Researcher: The target is a GNAT family N-acetyltransferase from a Leptospiraceae bacterium.

Target sequence: MEIHIRTYREMLASFSERDLVCTLGQLYHRAVHAIDSAIYSDREKQAWSPEPPGLDWTQRFRDAPPWIALQKERIIGFMNLQKDAHIDLAFVDPEFQRQGISEKLYRCVEQEARNRNLNHLSVDASHIARPFFEKHGFKVLRKNRVLRNGCVLINFSLEKVLH

Starting minibinder: SDEEDRRRFLEFAREKFPDPEERRRFLEFAREVYPDPEEYRRYPEAPYSRYLRQLRRERPDYPDDSYPVAPL

A model of the two together, with the target as the first chain:
């Protein structure tokens, strides 16, 4: 099955923004809770995403509109790029992982960063995301301990220089 | 040279933070976060962008987190 990438704006031709935002939030929630509990415990995943994000994420998507991956009109992944060269969100549907979707999304993000003449990219990656970004030339700067909903969660600040 | 990279970095910091107190805070941030001065001085946009993002996250009502997920 072929994977298609669309911009957030392109998706609005076919989806109401309300439906799109909620669909992306539900994908985010499913992806977090599908993480192997040996890597992030059930308590950590609950603290990370206690419920699917709703319409309160509308402005987040408007400020940094994601690229969206589809298969047969099903939304199966998204990744965005903030104005300050930070990748804020990078998620793939747990049923479609390891099928090259992240690679396709990342290539769109990197190309856009180059089109904007950015000289770097940054991301705060989970244990799961870290190897993907390292494969693409990101380097770990620091390990972070982030307090979220009463739980300390570990992520890693990674950066890549764009030549 | 290392001396030339340091000079360029300080010029960058003066341009972005004309106020000496804000500039000093940025320079301290860069030293604490980036242990290799040669690399961050050559690419000053990286520590600058990270510093501004840190300031935004320190706001009391920052609604969301700073960590994307793999599963990628």
């Amino acid at each position: 099955m072929e994977i298609h990438i669309r911009t957030y704006r392109e998706m609005l031709a076919s989806f109401s923004e309300r439906d799109l935002v909620c669909t992306l939030g539900q994908l985010y929630h499913r992806a977090v809770h599908a993480i192997d509990s040996a890597i992030y415990s059930d308590r950590e995943k609950q603290a990370w995403s206690p419920e699917p994000p709703g319409l309160d994420w509308t402005q987040r998507f408007r400020d940094a509109p994601p690229w969206i991956a589809l298969q047969k009109e099903r939304i199966i992944g998204f990744m965005n790029l903030q104005k300050d060269a930070h990748i804020d969100l990078a998620f793939v549907d747990p049923e479609f992982q390891r099928q090259g979707i992240s690679e396709k999304l990342y290539r769109c993000v990197e190309q856009e960063a180059r089109n904007r003449n950015l000289n770097h990219l940054s991301v705060d990656a989970s244990h799961i995301a870290r190897p993907f970004f390292e494969k693409h030339g990101f380097k770990v700067l620091r390990k972070n301990r982030v307090l979220r909903n009463g739980c300390v969660l570990i992520n890693f600040s990674l950066e890549k220089v764009l030549h | 040279s290392d001396e030339e990279d340091r000079r360029r970095f300080l010029e960058f910091a003066r341009e972005k933070f004309p106020d000496p107190e804000e500039r000093r805070r940025f320079l301290e941030f860069a030293r604490e976060v980036y242990p290799d001065p040669e690399e961050y001085r050559r690419y000053p946009e990286a520590p600058y962008s990270r510093y501004l993002r840190q300031l935004r996250r320190e706001r009391p009502d920052y609604p969301d987190d700073s960590y994307p997920v793999a599963p990628l």

Modeller: All structures and effects on binding discussed here are computed predictions, not measurements.

Researcher: The first swap is R56Q, in the binder's fourth helix, where the arginine forms a salt bridge with target D84. What happens?

Modeller: Predicted binding is weaker, so the starting design remains the template, the best so far on which swaps are made. The variant cannot be placed reliably, but glutamine has no charge to pair with D84, which probably explains the loss.

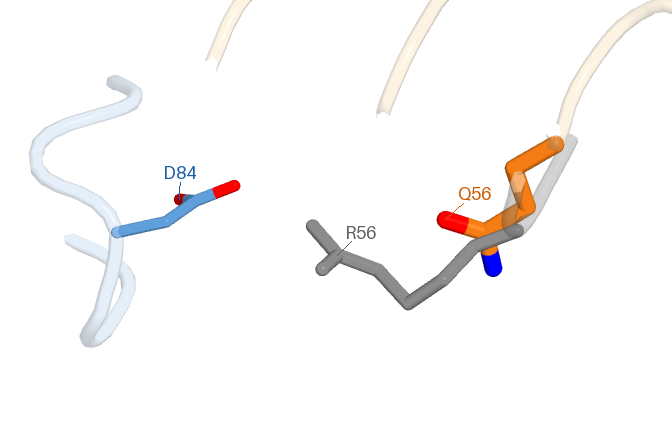
R56Q beside target D84, with the old side chain gray, the new one orange and target residues blue. Here and below, any dashes link polar atoms that lie close in one sampled model; the text follows the consensus of the predictions, so the two can differ.

Researcher: What about A46K/V69Y? A46 in helix 4 rests on target H120, and V69 in the binder's tail touches target W48 and F91.

Modeller: This design scores below the template, and its contacts are uncertain. Both swaps enlarge a side chain that already meets the target. Lysine's charge or tyrosine's bulk could be the problem.

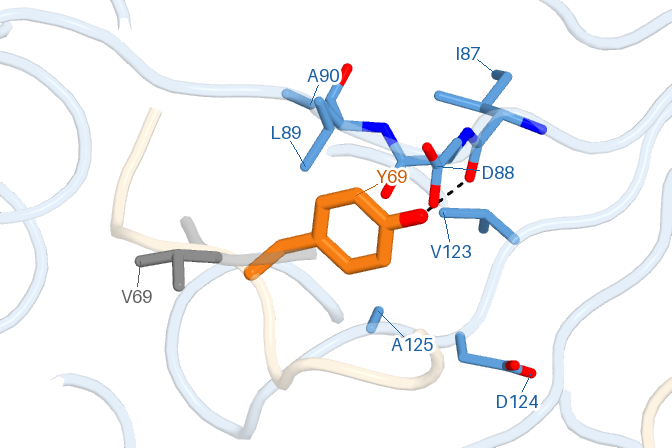
V69Y with target residues including L89, A90, V123 and D124.

Researcher: Next is Y34H/R53L. Loop residue Y34 lies against target L141 and hydrogen-bonds to E159. R53, in helix 4, pairs with target D84, leans on H86 and hydrogen-bonds to S122.

Modeller: The calculation disfavors it and gives no dependable arrangement. Leucine cannot make arginine's polar contacts, and histidine may fall short of target E159. Either could be responsible.

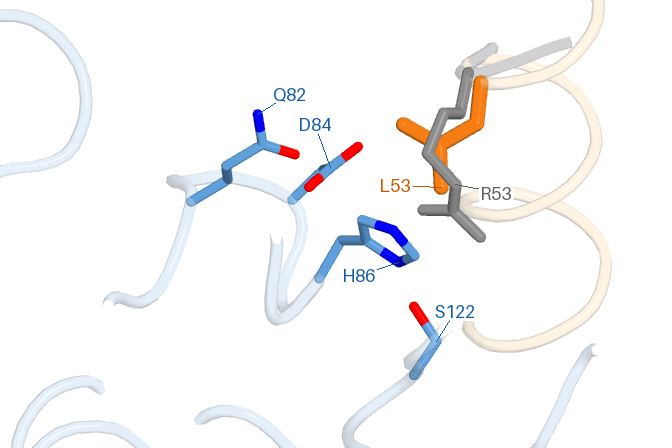
R53L laid onto the template's pose, near target Q82, D84, H86 and S122.

Researcher: And Q54D/P68A? Q54 in helix 4 has no lasting partner, while P68 in the tail sits against target L89, V123 and D124.

Modeller: Predicted binding is improved, and this becomes the template. D54 forms a salt bridge with target R142, and A68 meets target W48 and S126. Binder R50 also ends up near the like-charged R142. The new charge pair may help, as may freeing the backbone from proline's ring, but their effects cannot be separated.

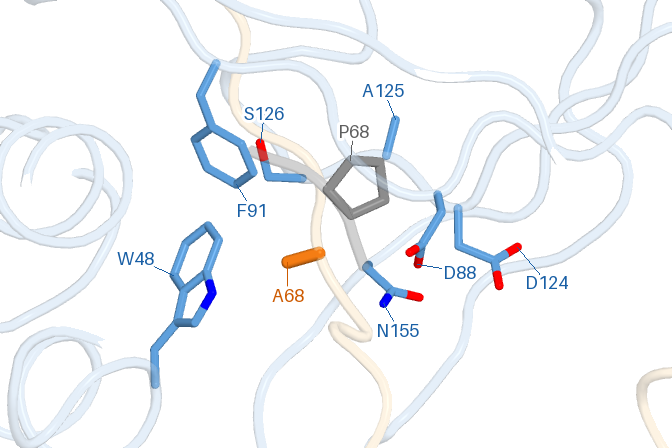
P68A among target residues including W48, D124 and S126.

Researcher: How does E45Q/V69L/P71K fare? E45 in helix 4 hydrogen-bonds to target N119. V69 now touches target A90 and V123 and pairs its backbone with D124 and S126, while P71 only grazes the target around F91 and S102.

Modeller: It is inferior by the score. With no trustworthy pose, I can only suggest that leucine disturbs the backbone pairing, that lysine brings charge to a largely nonpolar patch, or that E45's charge matters.

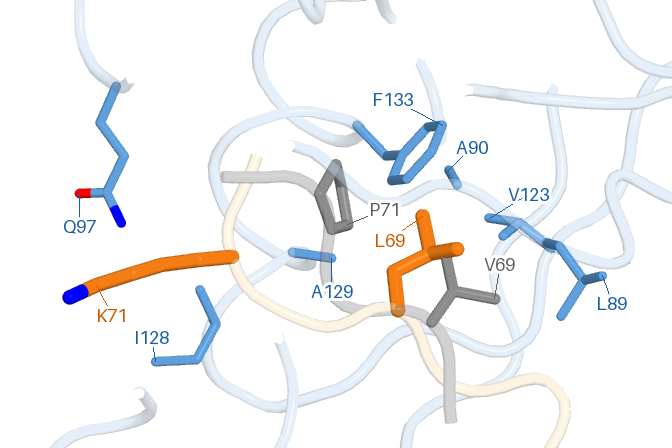
V69L and P71K with target residues including A90, Q97, V123 and I128.

Researcher: Take Y43E/R50D/Y67E. Loop residue Y43 contacts target N119 and V161. R50 in helix 4 forms salt bridges with target D124 and E159, and Y67 in the tail touches target V146, its backbone bonding to N155.

Modeller: That scores far below the template, without a settled placement. Aspartate at position 50 would face acidic target residues, and the tyrosine rings are gone, so repulsion and lost packing are both likely.

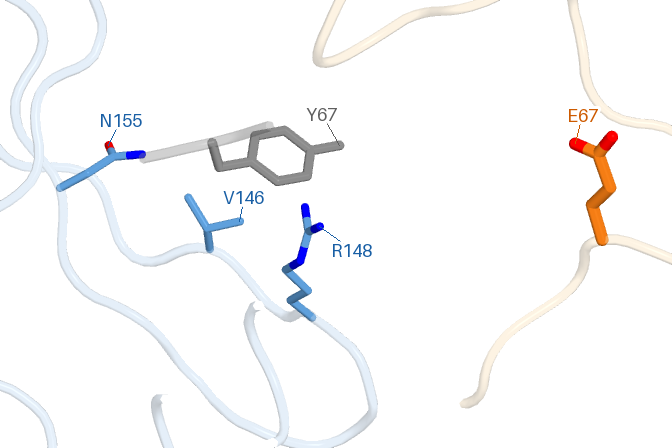
Y67E overlaid on the template's pose, beside target V146, R148 and N155.

Researcher: What of R53K/A68S? R53 currently engages target Q82, D84 and H86, and A68 lies against target W48 and S126.

Modeller: Predicted binding is much weaker, and the new contacts cannot be read. Lysine keeps the charge but lacks arginine's flat, hydrogen-bonding end, while serine puts a hydroxyl by an aromatic ring. Either difference could matter.

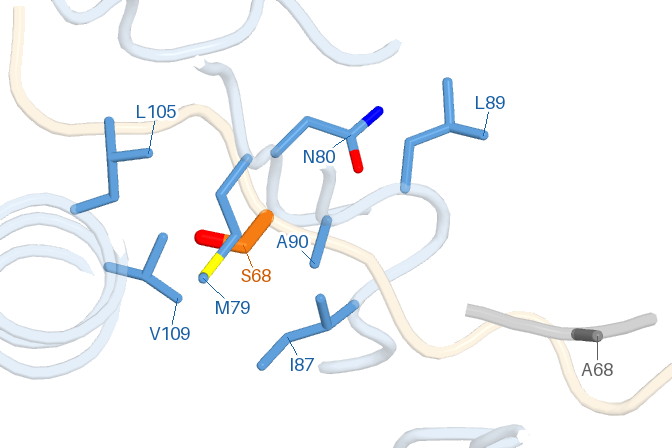
A68S laid onto the template's pose, with target residues including M79, I87, L89 and A90.

Researcher: Then R50I/A68L, replacing the arginine that bridges to target D124 and E159 and the alanine beside target W48?

Modeller: It is strongly disfavored by the calculation, with no clear placement. Leucine may be too large for the alanine's place, although the pair does not reveal which swap is costly.

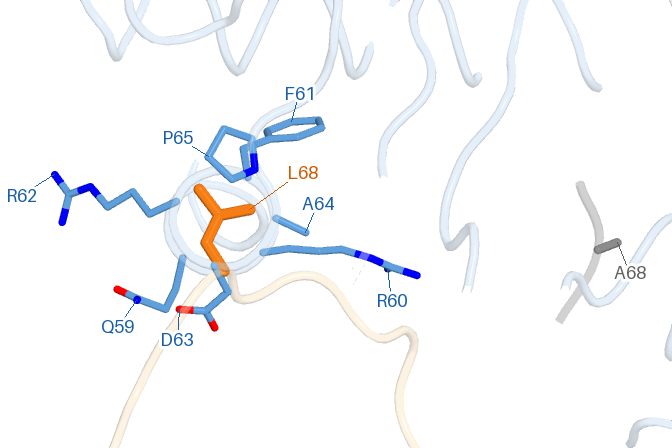
A68L superimposed on the template's pose, with target residues Q59 through P65.

Researcher: Y34W/E45L changes the tyrosine on target L141 and E159, and the glutamate bonded to target N119. What is the result?

Modeller: Predicted binding is sharply reduced. No reliable complex emerges, but leucine's side chain cannot hydrogen-bond and tryptophan lacks tyrosine's hydroxyl, so lost polar contacts are a reasonable guess.

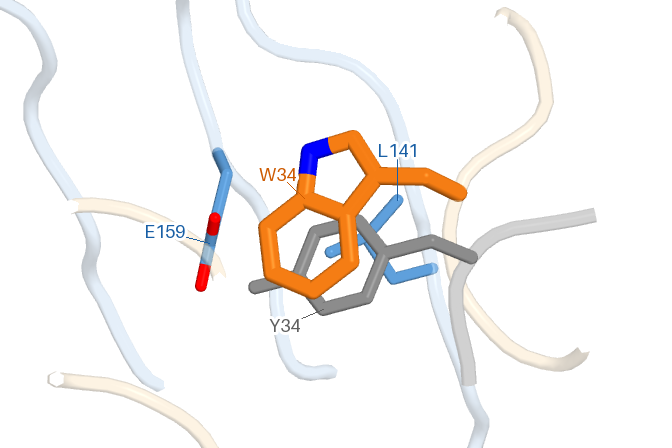
Y34W next to target L141 and E159.

Researcher: How about R53T/A68Q, again changing the arginine paired with target D84 and the alanine against target W48 and S126?

Modeller: This design is far inferior by the score, and its position on the target is unresolved. Threonine is short and uncharged, so it presumably cannot replace the salt bridge, and glutamine may crowd the tail.

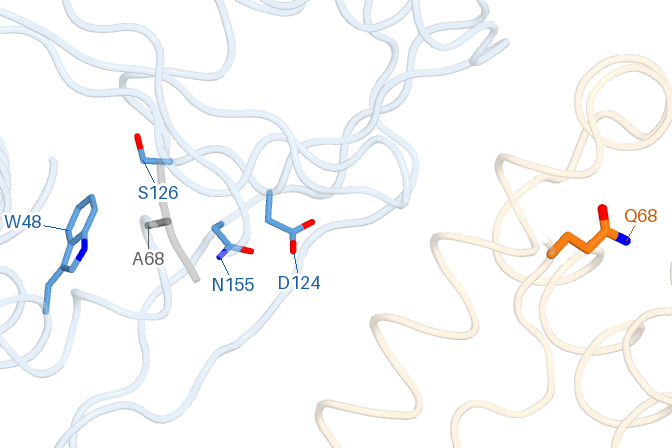
A68Q laid onto the template's pose, near target W48, D124, S126 and N155.

Researcher: And E39L alone? That glutamate, in helix 3, rests against target V161.

Modeller: It scores above the template and takes its place. L39 only brushes V161, so the contacts do not explain the gain. Removing a charge beside a nonpolar side chain might contribute.

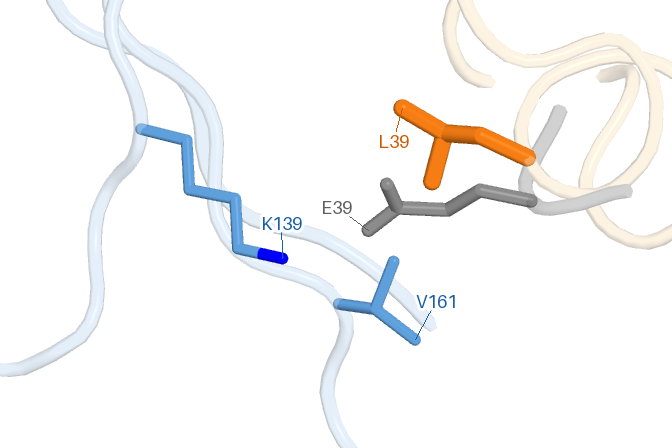
E39L beside target K139 and V161.

Researcher: Consider V33S/E45T. V33 in helix 2 sits on target L141, and E45 still hydrogen-bonds to target N119.

Modeller: Predicted binding is much weaker. S33 hardly reaches L141, and T45 only skims target N119 and H120. In the tail, V69 shifts from target W48 to L89 and A90. Losing a nonpolar contact and a hydrogen bond together may account for the drop.

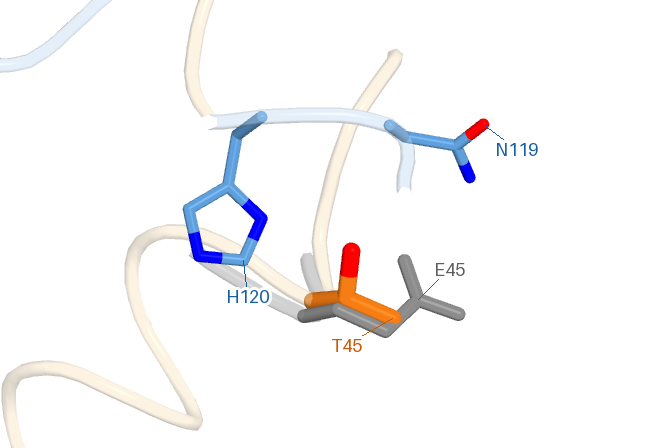
E45T beside target N119 and H120.

Researcher: What does F29Y/Y67F do? F29 in helix 2 grazes target R142, while Y67 now lies against target W48, R148, L153 and N155.

Modeller: It scores below the template. Y29 stays at the fringe of R142, and F67 contacts target Y40, W48, L153, I154 and N155. The ring is still well surrounded, so the cause is unclear. Its missing hydroxyl, its lost contact with target R148 or the new hydroxyl at 29 could each contribute.

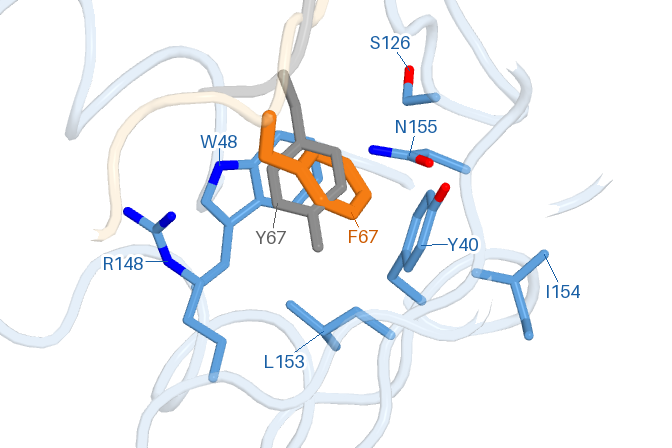
Y67F among target residues including Y40, W48, R148 and N155.

Researcher: Now S49N/P71T. S49 in helix 4 makes only glancing contact with target D84 and H120, as does P71 with target V92 and S102.

Modeller: The calculation favors this design, making it the template. N49 hydrogen-bonds to the backbone of target D84. T71 pairs its backbone with target A90 and nestles against S102 and F132. Proline has no backbone NH to donate, so threonine may let the tail pair like a strand, though either swap could supply the gain.

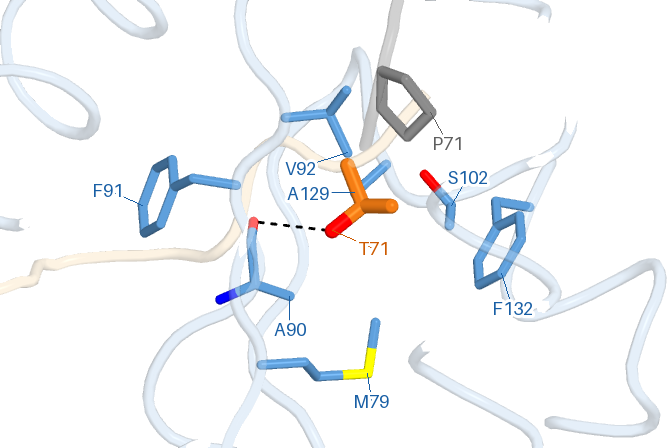
P71T near target A90, S102 and F132, with the old binder laid onto the new pose.

Researcher: And A46M/D65Y? A46 rests on target H120, and D65 in the tail hydrogen-bonds through its backbone to target R148.

Modeller: Predicted binding is stronger, and both swaps carry forward. M46 reaches across target H120, E159 and V161. Y65 keeps the backbone bond, adds another to target Y28, and lies against W57 and R60. Binder R53 also trades its hydrogen bond with target Q82 for one with S122. Both larger side chains plausibly help by covering more surface.

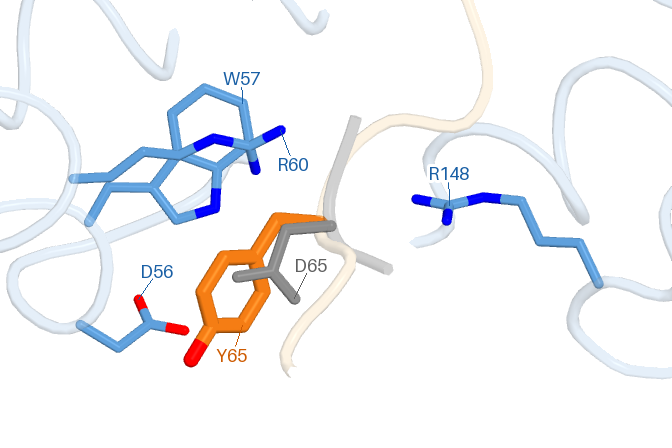
D65Y with target D56, W57, R60 and R148.

Researcher: What happens with R50I/R57K/P60G? R50 bridges to target D124 and E159 and bonds to S157, close to R142. R57 in helix 4 also pairs with target D124, and loop residue P60 has no regular partner.

Modeller: It is superior by the score and becomes the template. I50 rests against target R142, K57 keeps the salt bridge, and G60 has no lasting contact. Binder S66 gains hydrogen bonds to target W48 and R60. Relief of the repulsion with R142, or a more flexible link to the tail, may outweigh the lost salt bridges. Since R50I is tolerated here, A68L looks the likelier culprit in their earlier pairing, though the template has changed.

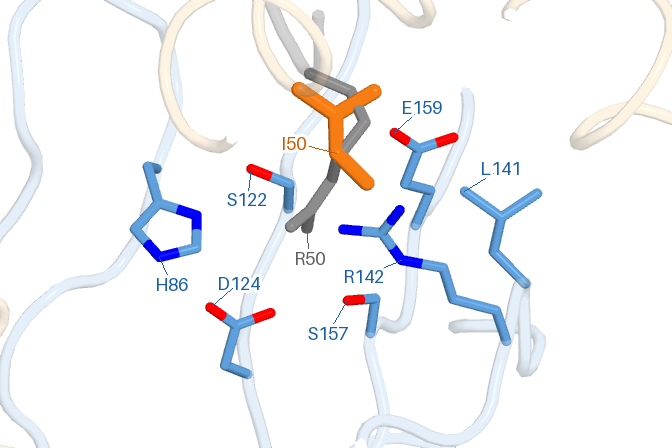
R50I among target residues including D124, R142, S157 and E159.

Researcher: Then R53Y/Y67F? R53 engages target D84, H86 and S122. Y67 sits among target W48, V146, R148 and L153, hydrogen-bonding to Y40 and the backbone of I154.

Modeller: Predicted binding is greatly reduced, and no arrangement is dependable. Tyrosine cannot form the salt bridge at 53, and phenylalanine lacks the hydroxyl for those hydrogen bonds at 67, so both may hurt.

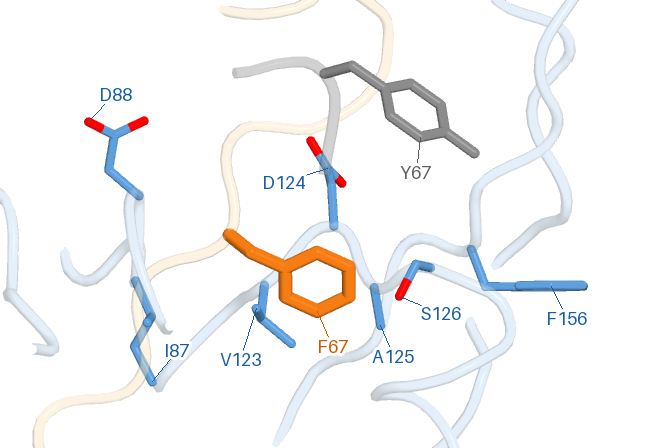
Y67F laid onto the template's pose, with target residues including D88, V123, D124 and F156.

Researcher: What about L72W alone? The binder's terminal leucine touches target Q97 and I128, and its backbone bonds to S102.

Modeller: The calculation disfavors it. W72 meets target I128, A129 and F132, but the bond to S102 is gone. Further up the tail, Y65 loses its backbone bond to target R148, and S66 its contact with target Y28 and bond to W48. Accommodating the large ring seems to pull the tail out of place.

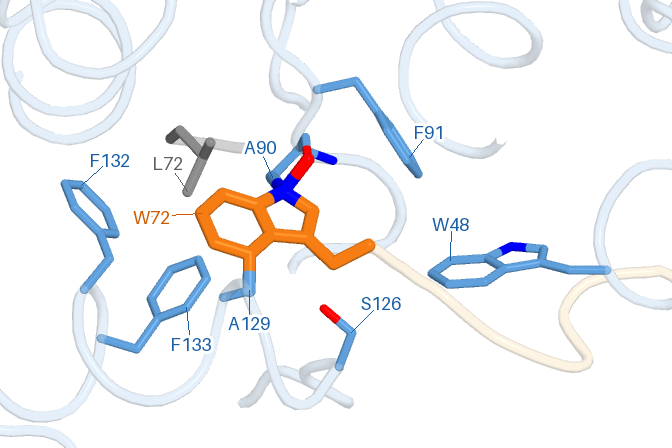
L72W near target A129, F132 and F133, with the old binder laid onto the new pose.

Researcher: And Y34F/E45D? Y34 lies on target L141 and hydrogen-bonds to E159, while E45 bonds to target N119.

Modeller: It scores far below the template. F34 keeps L141 but loses E159, and the shorter D45 scarcely reaches N119. Binder I50, R53 and S66 lose contacts too. The two hydrogen bonds may help seat the whole binder, though their shares are unknown.

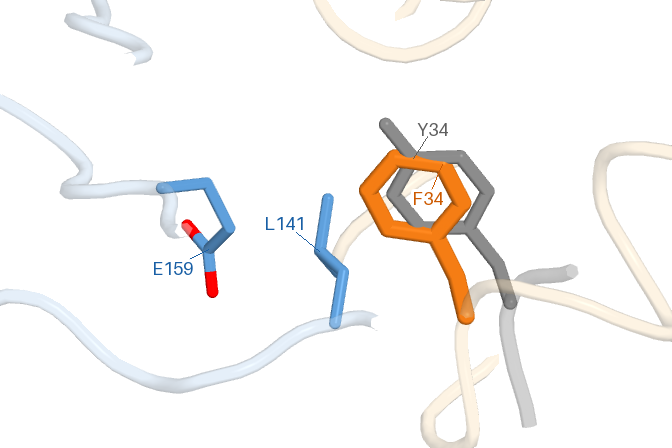
Y34F beside target L141 and E159.

Researcher: Which design is best overall?

Modeller: The one carrying E39L/A46M/S49N/R50I/Q54D/R57K/P60G/D65Y/P68A/P71T. It scores far above the start, and its interface is predicted with confidence.

Final sequence: SDEEDRRRFLEFAREKFPDPEERRRFLEFAREVYPDPELYRRYPEMPYNIYLRDLRKERGDYPDYSYAVATL

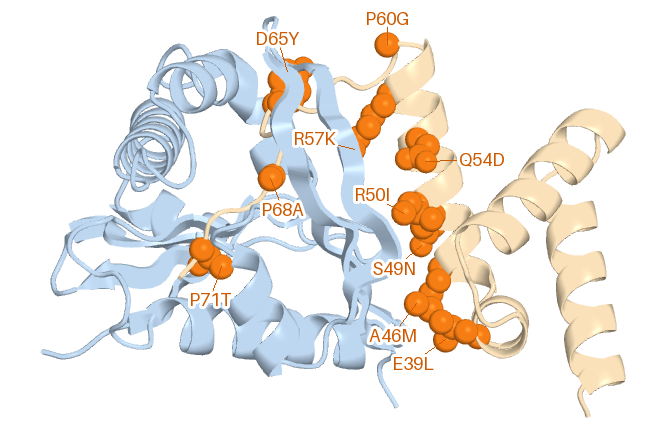
The final complex, with the target pale blue, the binder pale orange and side chains that differ from the start as orange spheres.

Researcher: So what does this target want from a binder?

Modeller: The predictions favor an interface carried by helix 4 and an extended tail. On the helix they favor matched charges: arginines at 53 and 56 for target D84, a positive residue at 57 for target D124, and aspartate at 54 for target R142. Around these sit asparagine at 49 for a hydrogen bond, and nonpolar methionine at 46 and isoleucine at 50. Binder Y34 and E45 supply hydrogen bonds to target E159 and N119, and leucine is preferred to glutamate at 39.

In the tail, they favor tyrosine at 65 against target W57 and R60, and tyrosine at 67 bonded to target Y40 and I154. Compact alanine, valine and threonine at 68, 69 and 71 go with backbone pairing to target A90, D124 and S126.

They disfavor glutamine at 56 and tryptophan at 72, along with designs that replace R53, Y34, E45 or Y67, or enlarge A68 or V69. Most of these swaps come in combinations, so the firmest evidence for single positions is at 39, 56 and 72.